User: Which surface does this nanobody cover on its target, the enamine deaminase RidA from Paraburkholderia?

Target: MAHTTVDVGISRHIFKYSDALIIEPNQRWYITSGTPGMDKNGNLPDGIEAQARLAWGNILEGLEKAGMGPQNIVKVVSTLINKDDIQTYGRVRAEILGDVRPAFMLSVVNQMVNPRMLVEVEVFAAGK

Starting nanobody: QVQLQESGGGLVQPGGSLRLSCAASGSTSDINNAGWYRQAPGKQREPVAISLGRRYTNYAEPVKGRFTISRDNAQNKVYLQMNSLKPEDTAVYYCWLIKYTDAVLSWGQGTQVTVSS

The two are predicted to dock like this:
């Protein structure tokens, strides 16, 4: 097992994630840039649900090329621009991650590099 | 724009099987993300299965091991194979998808699945 979850008693009050993870030595690491819900032509679909699903699709494509999957994800950093999108984004992320419980960080900021970006996601993954 | 049409629903006895199909039409290619939702009478719409990227799939806990999502990008089709059906699987099933290019979240109109003896 590449990692061990650590329960501090906080995450259970917020969302389905782990308070912390311990990563075993000698892992391959896969780390993304901030990944938007952007298609291959550089277009951003309307709405948080579409952008969230596409952002995670882009992330999973990259993981697959690295020989990894969602079970390798140990940290997810999510950045939104609308506080009203948190619940919808959280549901989409949970649907995609299933039983995987990485460490999470989510923040709401004023704007991203492209003002039409509603979400960007950064993923850290570890495995053999 | 992509338009979606579900088919393959119907009435089936408990323990039976159905295969739902979702045909995408219009200017479609390279389906990136697709999935199925369902809505039972008096309940909120809930996720059933997703297919992301080339090979990743995931399932809601109540259907895990019984349902299989698949897709045929060449024919622009998404499928849901439903085995060992139970009365609680009774719902309208909706497909959705997003393409890699000219991305728009598209939803189908739904197909009724009824599991009853």
């Amino acid at each position: 097992m590449a990692h061990t979850t650590v329960d501090v008693g906080i995450s259970r009050h917020i969302f389905k994630y782990s308070d912390a993870l311990i990563i075993e030595p000698n892992q391959r690491w896969y780390i993304t840039s901030g990944t938007p819900g952007m298609d291959k032509n550089g277009n951003l679909p309307d709405g948080i649900e579409a952008q969230a699903r596409l952002a995670w699709g882009n992330i999973l494509e990259g993981l697959e090329k690295a020989g990894m999957g969602p079970q390798n994800i140990v940290k997810v950093v999510s950045t939104l621009i609308n506080k009203d999108d948190i619940q919808t984004y959280g549901r989409v992320r949970a649907e995609i991650l299933g039983d995987v419980r990485p460490a999470f960080m989510l923040s709401v900021v004023n704007q991203m590099v492209n003002p039409r970006m509603l979400v960007e996601v950064e993923v850290f993954a570890a495995g053999k | 724009q992509v338009q979606l049409q579900e088919s393959g629903g119907g009435l089936v006895q408990p323990g039976g099987s159905l295969r739902l199909s979702c045909a995408a039409s219009g200017s479609t290619s390279d389906i990136n993300n697709a999935g199925w939702y369902r809505q039972a009478p008096g309940k909120q719409r809930e996720p059933v299965a997703i297919s992301l990227g080339r090979r990743y799939t995931n399932y809601a806990e109540p259907v895990k091991g019984r349902f299989t999502i698949s897709r045929d990008n060449a024919q622009n089709k998404v499928y849901l194979q439903m085995n060992s059906l139970k009365p609680e699987d009774t719902a309208v099933y909706y497909c959705w998808l997003i393409k890699y290019t000219d991305a728009v979240l598209s939803w189908g109109q739904g197909t009724q699945v009824t599991v009853s003896s």

Reply: It covers a helical face running from target Glu49 to Glu64, a neighbouring patch around Glu95 and Ile96, and the loop carrying Asp39 to Asn41. The binder's CDR1 and CDR2 lie against the helices, while CDR3 also reaches the loop. All structures and binding effects here are computed, not measured. Numbering is sequential along each chain, with no antibody scheme.

User: What does phenylalanine in place of binder Tyr100 do?

Reply: This CDR3 tyrosine rests against target Lys40 and Glu61 and hydrogen-bonds to the glutamate. Predicted binding is about the same, so the starting design remains the current lead. Phenylalanine touches both residues, giving up the Glu61 bond and gaining a backbone bond with Lys40. The hydroxyl appears dispensable.

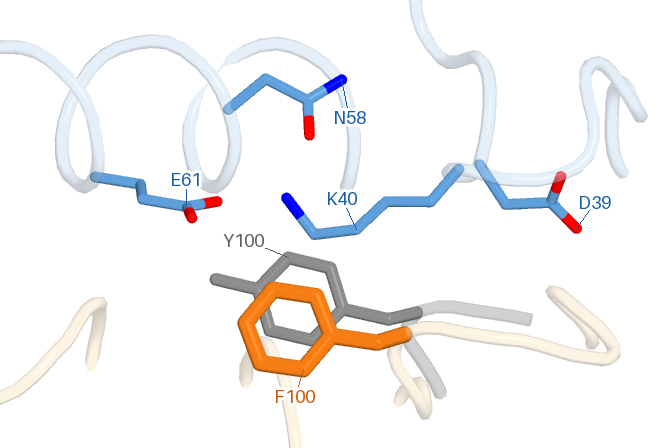
Phenylalanine (orange) in place of binder Tyr100 (gray), with target Lys40 and Glu61 in blue. Throughout, dashed lines are the polar contacts of just the one model drawn; the discussion ignores those that don't recur across predictions.

User: And methionine in place of Leu52?

Reply: Leu52, in CDR2, sits against target Leu60 and Ile96. The mutation is predicted to improve binding, and this design becomes the current lead. Methionine keeps both contacts and adds target Trp56, probably because its longer, flexible chain reaches further into the hydrophobic patch.

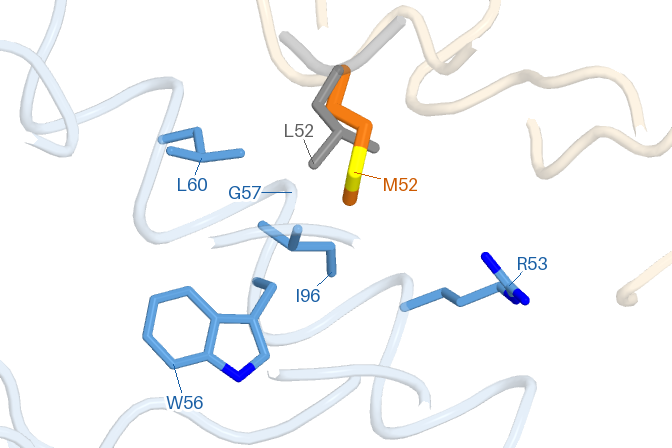
Methionine in place of Leu52, with target Trp56, Leu60 and Ile96.

User: What about isoleucine in place of Leu105?

Reply: Leu105, in CDR3, touches target Glu49 and Ala50. By the model, this design is far less likely to bind. Isoleucine retains only Ala50, and binder Ile50 and Thr101 lose contact with target Glu95 and Asn41, respectively. Branching next to the backbone may fit this spot poorly.

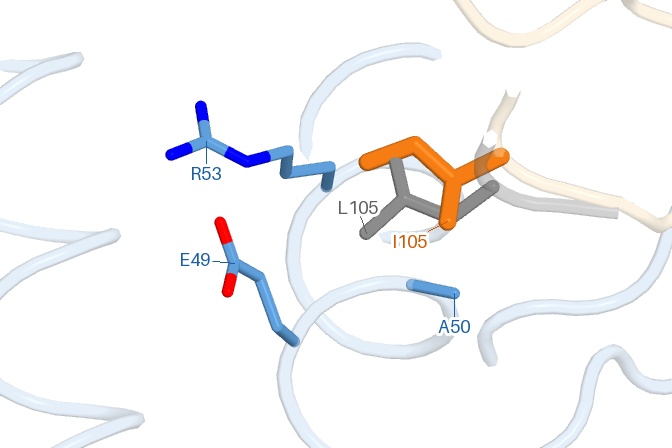
Isoleucine in place of Leu105, near target Glu49, Ala50 and Arg53.

User: How does phenylalanine in place of Asn32 fare?

Reply: Asn32, in CDR1, contacts only target Leu54. Predicted binding improves, so Phe32 joins Met52 in the current lead. The ring spreads across target Leu54, Gly57, Asn58 and Glu61. Glycine's lack of a side chain likely leaves room for a flat ring against the helix.

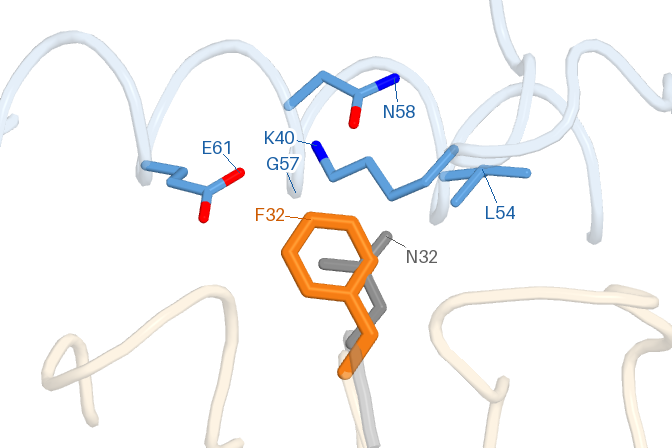
Phenylalanine in place of Asn32, with target Leu54, Gly57, Asn58 and Glu61.

User: What happens with alanine in place of Val104?

Reply: This CDR3 valine only grazes target Pro45. The mutation is predicted to impair binding. Alanine grazes the same proline, while over in CDR2, Arg54 loses its backbone hydrogen bond to target Glu64. The local contacts do not explain the result.

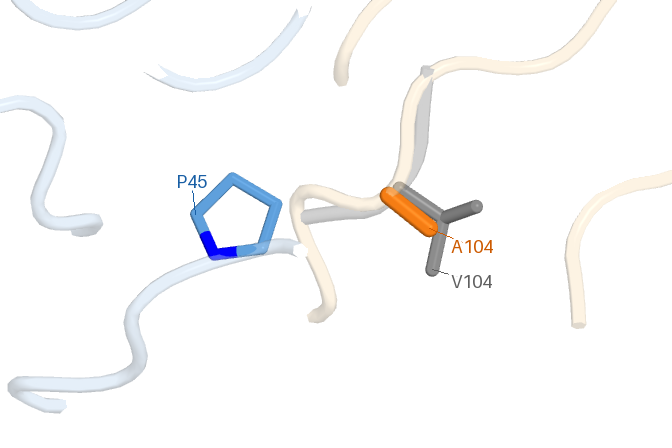
Alanine in place of Val104, beside target Pro45.

User: And glutamate in place of Ile98?

Reply: Ile98, in CDR3, lies against target Ala50 and Arg53. The model makes this design far less likely to bind. It yields no reliable arrangement of the complex, so the new contacts are unknown. Burying a charge where a hydrophobic side chain sat is a plausible cost.

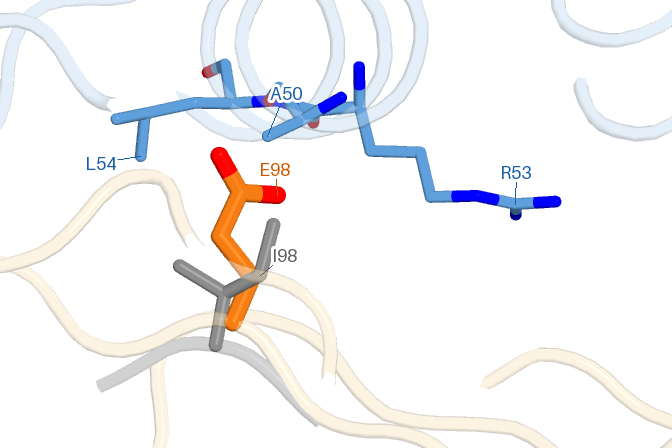
Glutamate in place of Ile98, overlaid on the earlier design's pose, with target Ala50, Arg53 and Leu54.

User: What about glutamate in place of Asp102?

Reply: Asp102, in CDR3, hydrogen-bonds through its backbone to target Asp39. Binding is predicted to suffer. Glutamate loses that bond and hardly reaches Asp39, although binder Ala103 gains contact with target Asn43 and Pro45. The charge is unchanged, so aspartate's shape may help set the loop.

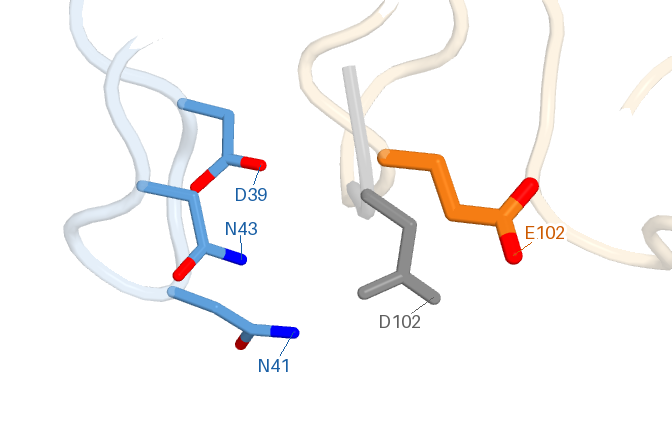
Glutamate in place of Asp102, with target Asp39, Asn41 and Asn43.

User: What does proline in place of Phe32 do?

Reply: The current lead's ring covers target Leu54, Gly57, Asn58 and Glu61. Proline is predicted to impair binding. It touches only Gly57, and binder Ile50 and Met52 also lose packing. Reduced coverage and a constrained CDR1 backbone could both contribute.

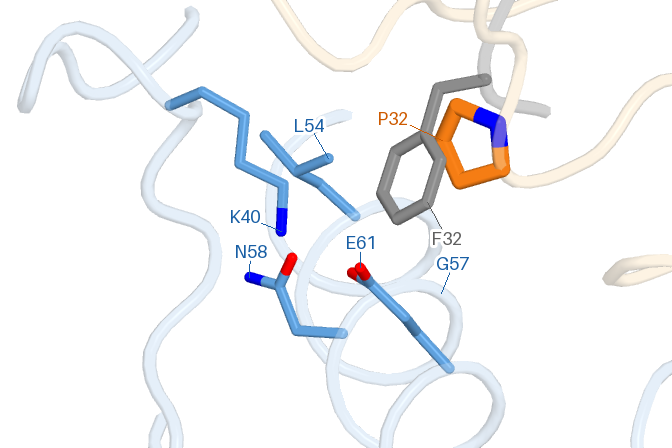
Proline in place of Phe32, near target Leu54, Gly57, Asn58 and Glu61.

User: And methionine in place of Phe32?

Reply: This replaces the same ring on the same stretch of target helix. The design is much less likely to bind, by the model. Methionine still touches target Leu54, Gly57 and Asn58 but misses Glu61. A rigid aromatic face may matter, though the contacts do not explain why methionine costs more than proline.

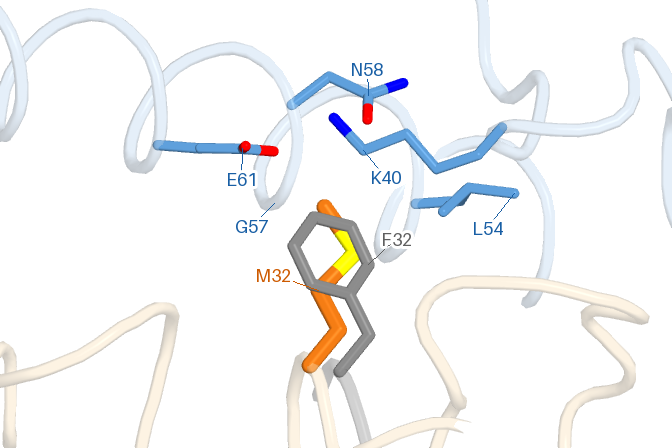
Methionine in place of Phe32, with target Leu54, Gly57, Asn58 and Glu61.

User: How about phenylalanine in place of Leu105?

Reply: The leucine meets target Glu49 and Ala50. The mutation is predicted to impair binding severely. Phenylalanine keeps both and adds target Arg53, but binder Tyr37 loses packing on target Glu95, and binder Asp102 loses its bond to target Asp39. The bulkier ring may push other parts of the interface out of position.

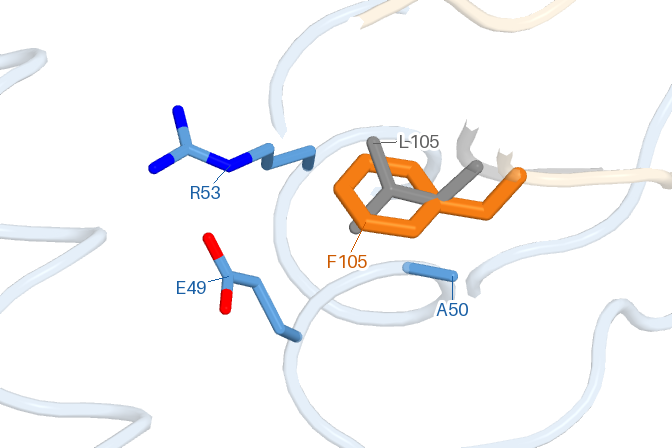
Phenylalanine in place of Leu105, with target Glu49, Ala50 and Arg53.

User: What comes of aspartate in place of Thr101?

Reply: Thr101, in CDR3, leans on target Asn41. By the model, binding becomes less likely. Aspartate makes a backbone hydrogen bond to Asn41, but its neighbours Tyr100 and Asp102 lose theirs to target Lys40 and Asp39. The loop seems to settle into a less favorable alignment.

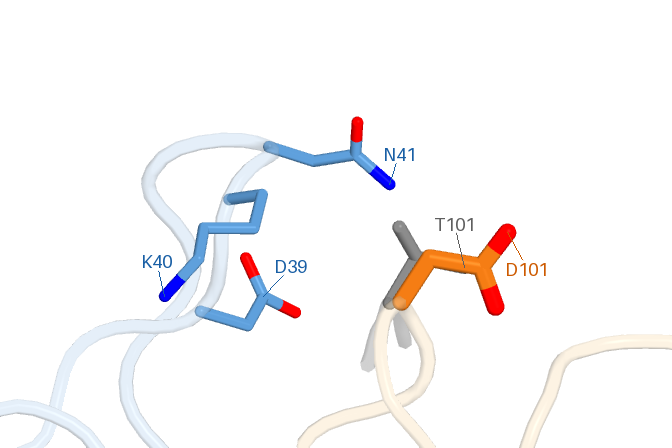
Aspartate in place of Thr101, beside target Asp39, Lys40 and Asn41.

User: And threonine in place of Asp102?

Reply: In the current lead, this aspartate's backbone still bonds to target Asp39. A large loss of binding is predicted. Threonine only brushes Asp39, binder Thr101 leaves target Asn41, and a salt bridge between binder Lys64 and target Asp99 disappears. Both replacements at this position lose the backbone bond, suggesting that aspartate supports the geometry it requires.

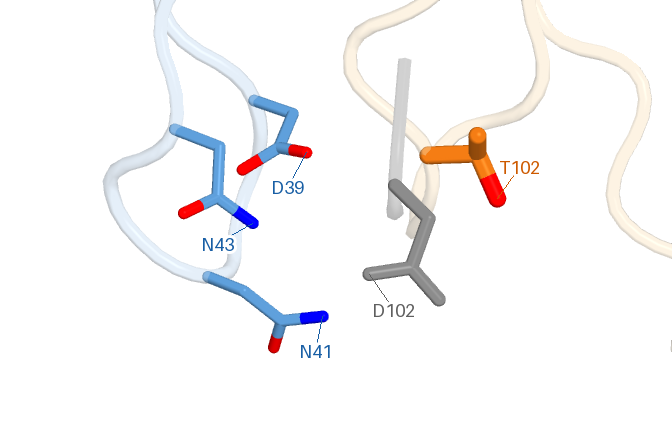
Threonine in place of Asp102, near target Asp39, Asn41 and Asn43.

User: What about tryptophan in place of Tyr56?

Reply: This CDR2 tyrosine contacts target Leu60, Pro70 and Ile96. It hydrogen-bonds to the Ile96 backbone and, through its own backbone, to target Glu64. Predicted binding is essentially unchanged, and the current lead keeps tyrosine. Tryptophan retains Leu60, Pro70 and the Ile96 bond, which may be enough to do the same job.

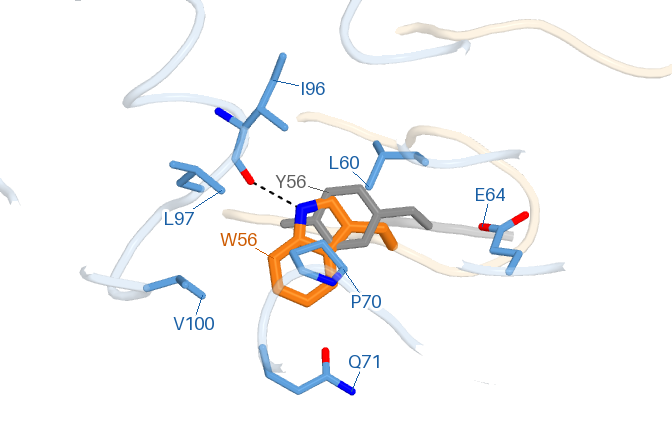
Tryptophan in place of Tyr56, with target Leu60, Glu64, Pro70 and Ile96.

User: How does alanine in place of Gly53 fare?

Reply: Gly53, in CDR2, makes only glancing contact with target Gly57. This design is more likely to bind, by the model, and becomes the current lead. Alanine nestles against target Leu60 and Glu61, its methyl group probably filling a small gap.

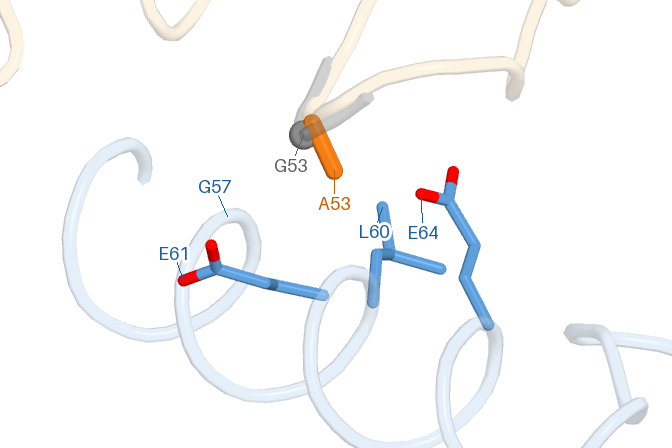
Alanine in place of Gly53, with target Gly57, Leu60 and Glu61.

User: And leucine in place of Asn33?

Reply: Asn33, in CDR1, hydrogen-bonds to the backbone of target Arg53. The mutation is predicted to impair binding. Leucine touches target Arg53, Leu54 and Gly57, but its side chain cannot make that bond, and binder Ile98 loses contact with Arg53. The added packing apparently fails to replace a well-placed polar group.

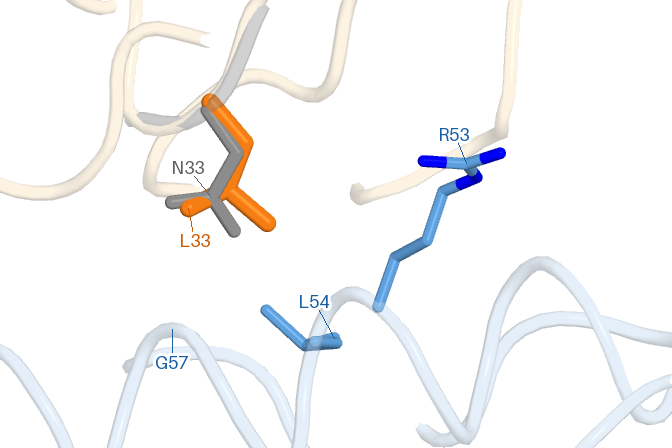
Leucine in place of Asn33, near target Arg53, Leu54 and Gly57.

User: What does asparagine in place of Ala53 do?

Reply: The alanine sits against target Leu60 and Glu61. Predicted binding falls sharply. Asparagine keeps Glu61, loses Leu60 and hydrogen-bonds to target Glu64. Binder Arg54 and Arg55 lose their backbone bonds to that glutamate, although Arg55 gains a salt bridge with it. The larger polar side chain likely disrupts the close fit of the CDR2 backbone.

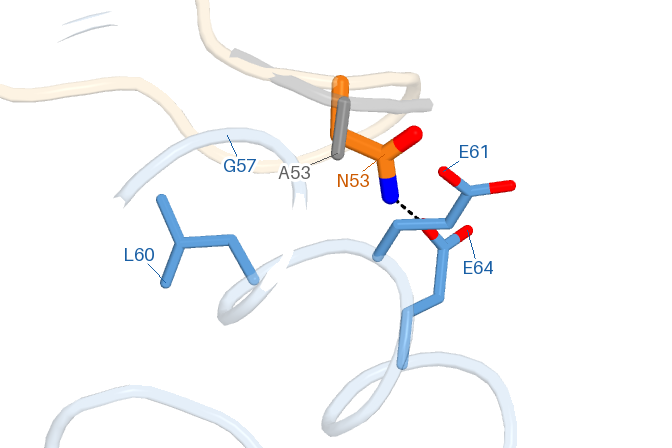
Asparagine in place of Ala53, with target Leu60, Glu61 and Glu64.

User: What about lysine in place of Arg55?

Reply: Arg55, in CDR2, offers a backbone hydrogen bond to target Glu64. The model finds the design about as likely to bind, so the current lead stands. Lysine rests against Glu64 without that bond. Keeping a positive charge near the glutamate may make the exchange tolerable.

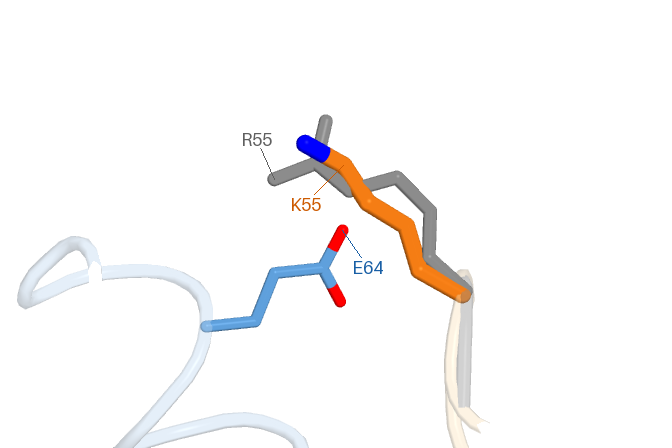
Lysine in place of Arg55, beside target Glu64.

User: And glutamine in place of Trp96?

Reply: Trp96, in CDR3, lies against target Arg53. Glutamine is predicted to impair binding. It keeps that contact and hydrogen-bonds to target Glu49 and Arg53, yet binder Phe32 loses target Leu54, Gly57 and Asn58. Tryptophan's bulk may help hold the nanobody at an angle that seats CDR1.

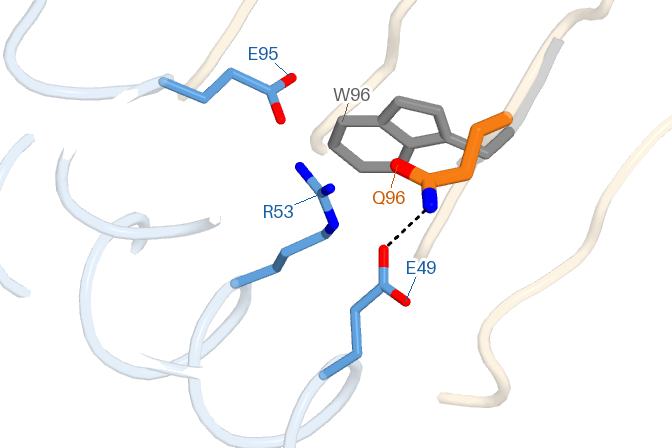
Glutamine in place of Trp96, with target Glu49, Arg53 and Glu95.

User: Which design comes out best overall?

Reply: The one with methionine in place of Leu52, phenylalanine in place of Asn32 and alanine in place of Gly53. By the model, it is far more likely to bind than the starting nanobody, and its interface is predicted with confidence.

Its sequence: QVQLQESGGGLVQPGGSLRLSCAASGSTSDIFNAGWYRQAPGKQREPVAISMARRYTNYAEPVKGRFTISRDNAQNKVYLQMNSLKPEDTAVYYCWLIKYTDAVLSWGQGTQVTVSS

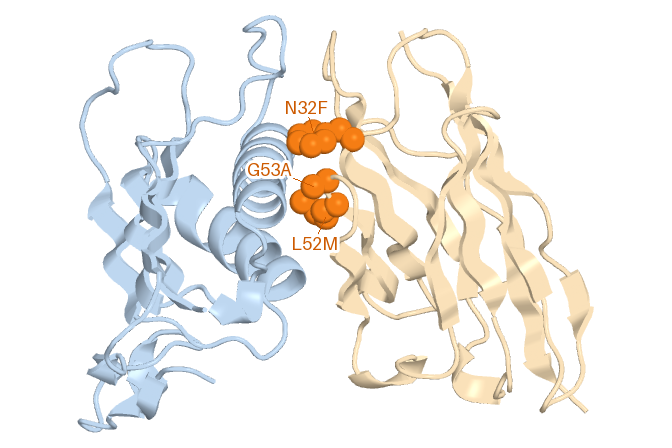
The whole final complex, with the target pale blue, the binder pale orange and the side chains that differ from the start as orange spheres.

User: So what does this target want from a binder?

Reply: The predictions favor nonpolar side chains sized to the helical face. On the binder, that means phenylalanine at 32 over target Gly57, methionine at 52 reaching target Trp56, and a small alanine at 53 beside target Leu60. They also favor keeping binder Trp96, Ile98 and Leu105 around target Arg53, along with Val104, whose role is unclear.

The favored polar contacts largely involve backbone: binder Asn33 bonding to that of target Arg53, the CDR2 backbone meeting target Glu64, and binder Thr101 and Asp102 aligning CDR3 with the target's Asp39 loop. The binder has some latitude for another aromatic at 56 or 100, and for lysine at 55.

The predictions argue against a negative charge at 98 or 101, a larger polar residue at 53, isoleucine or phenylalanine at 105, and removing the rings at 32 and 96. In these models, a new local contact often fails to pay when it displaces backbone bonds or packing elsewhere.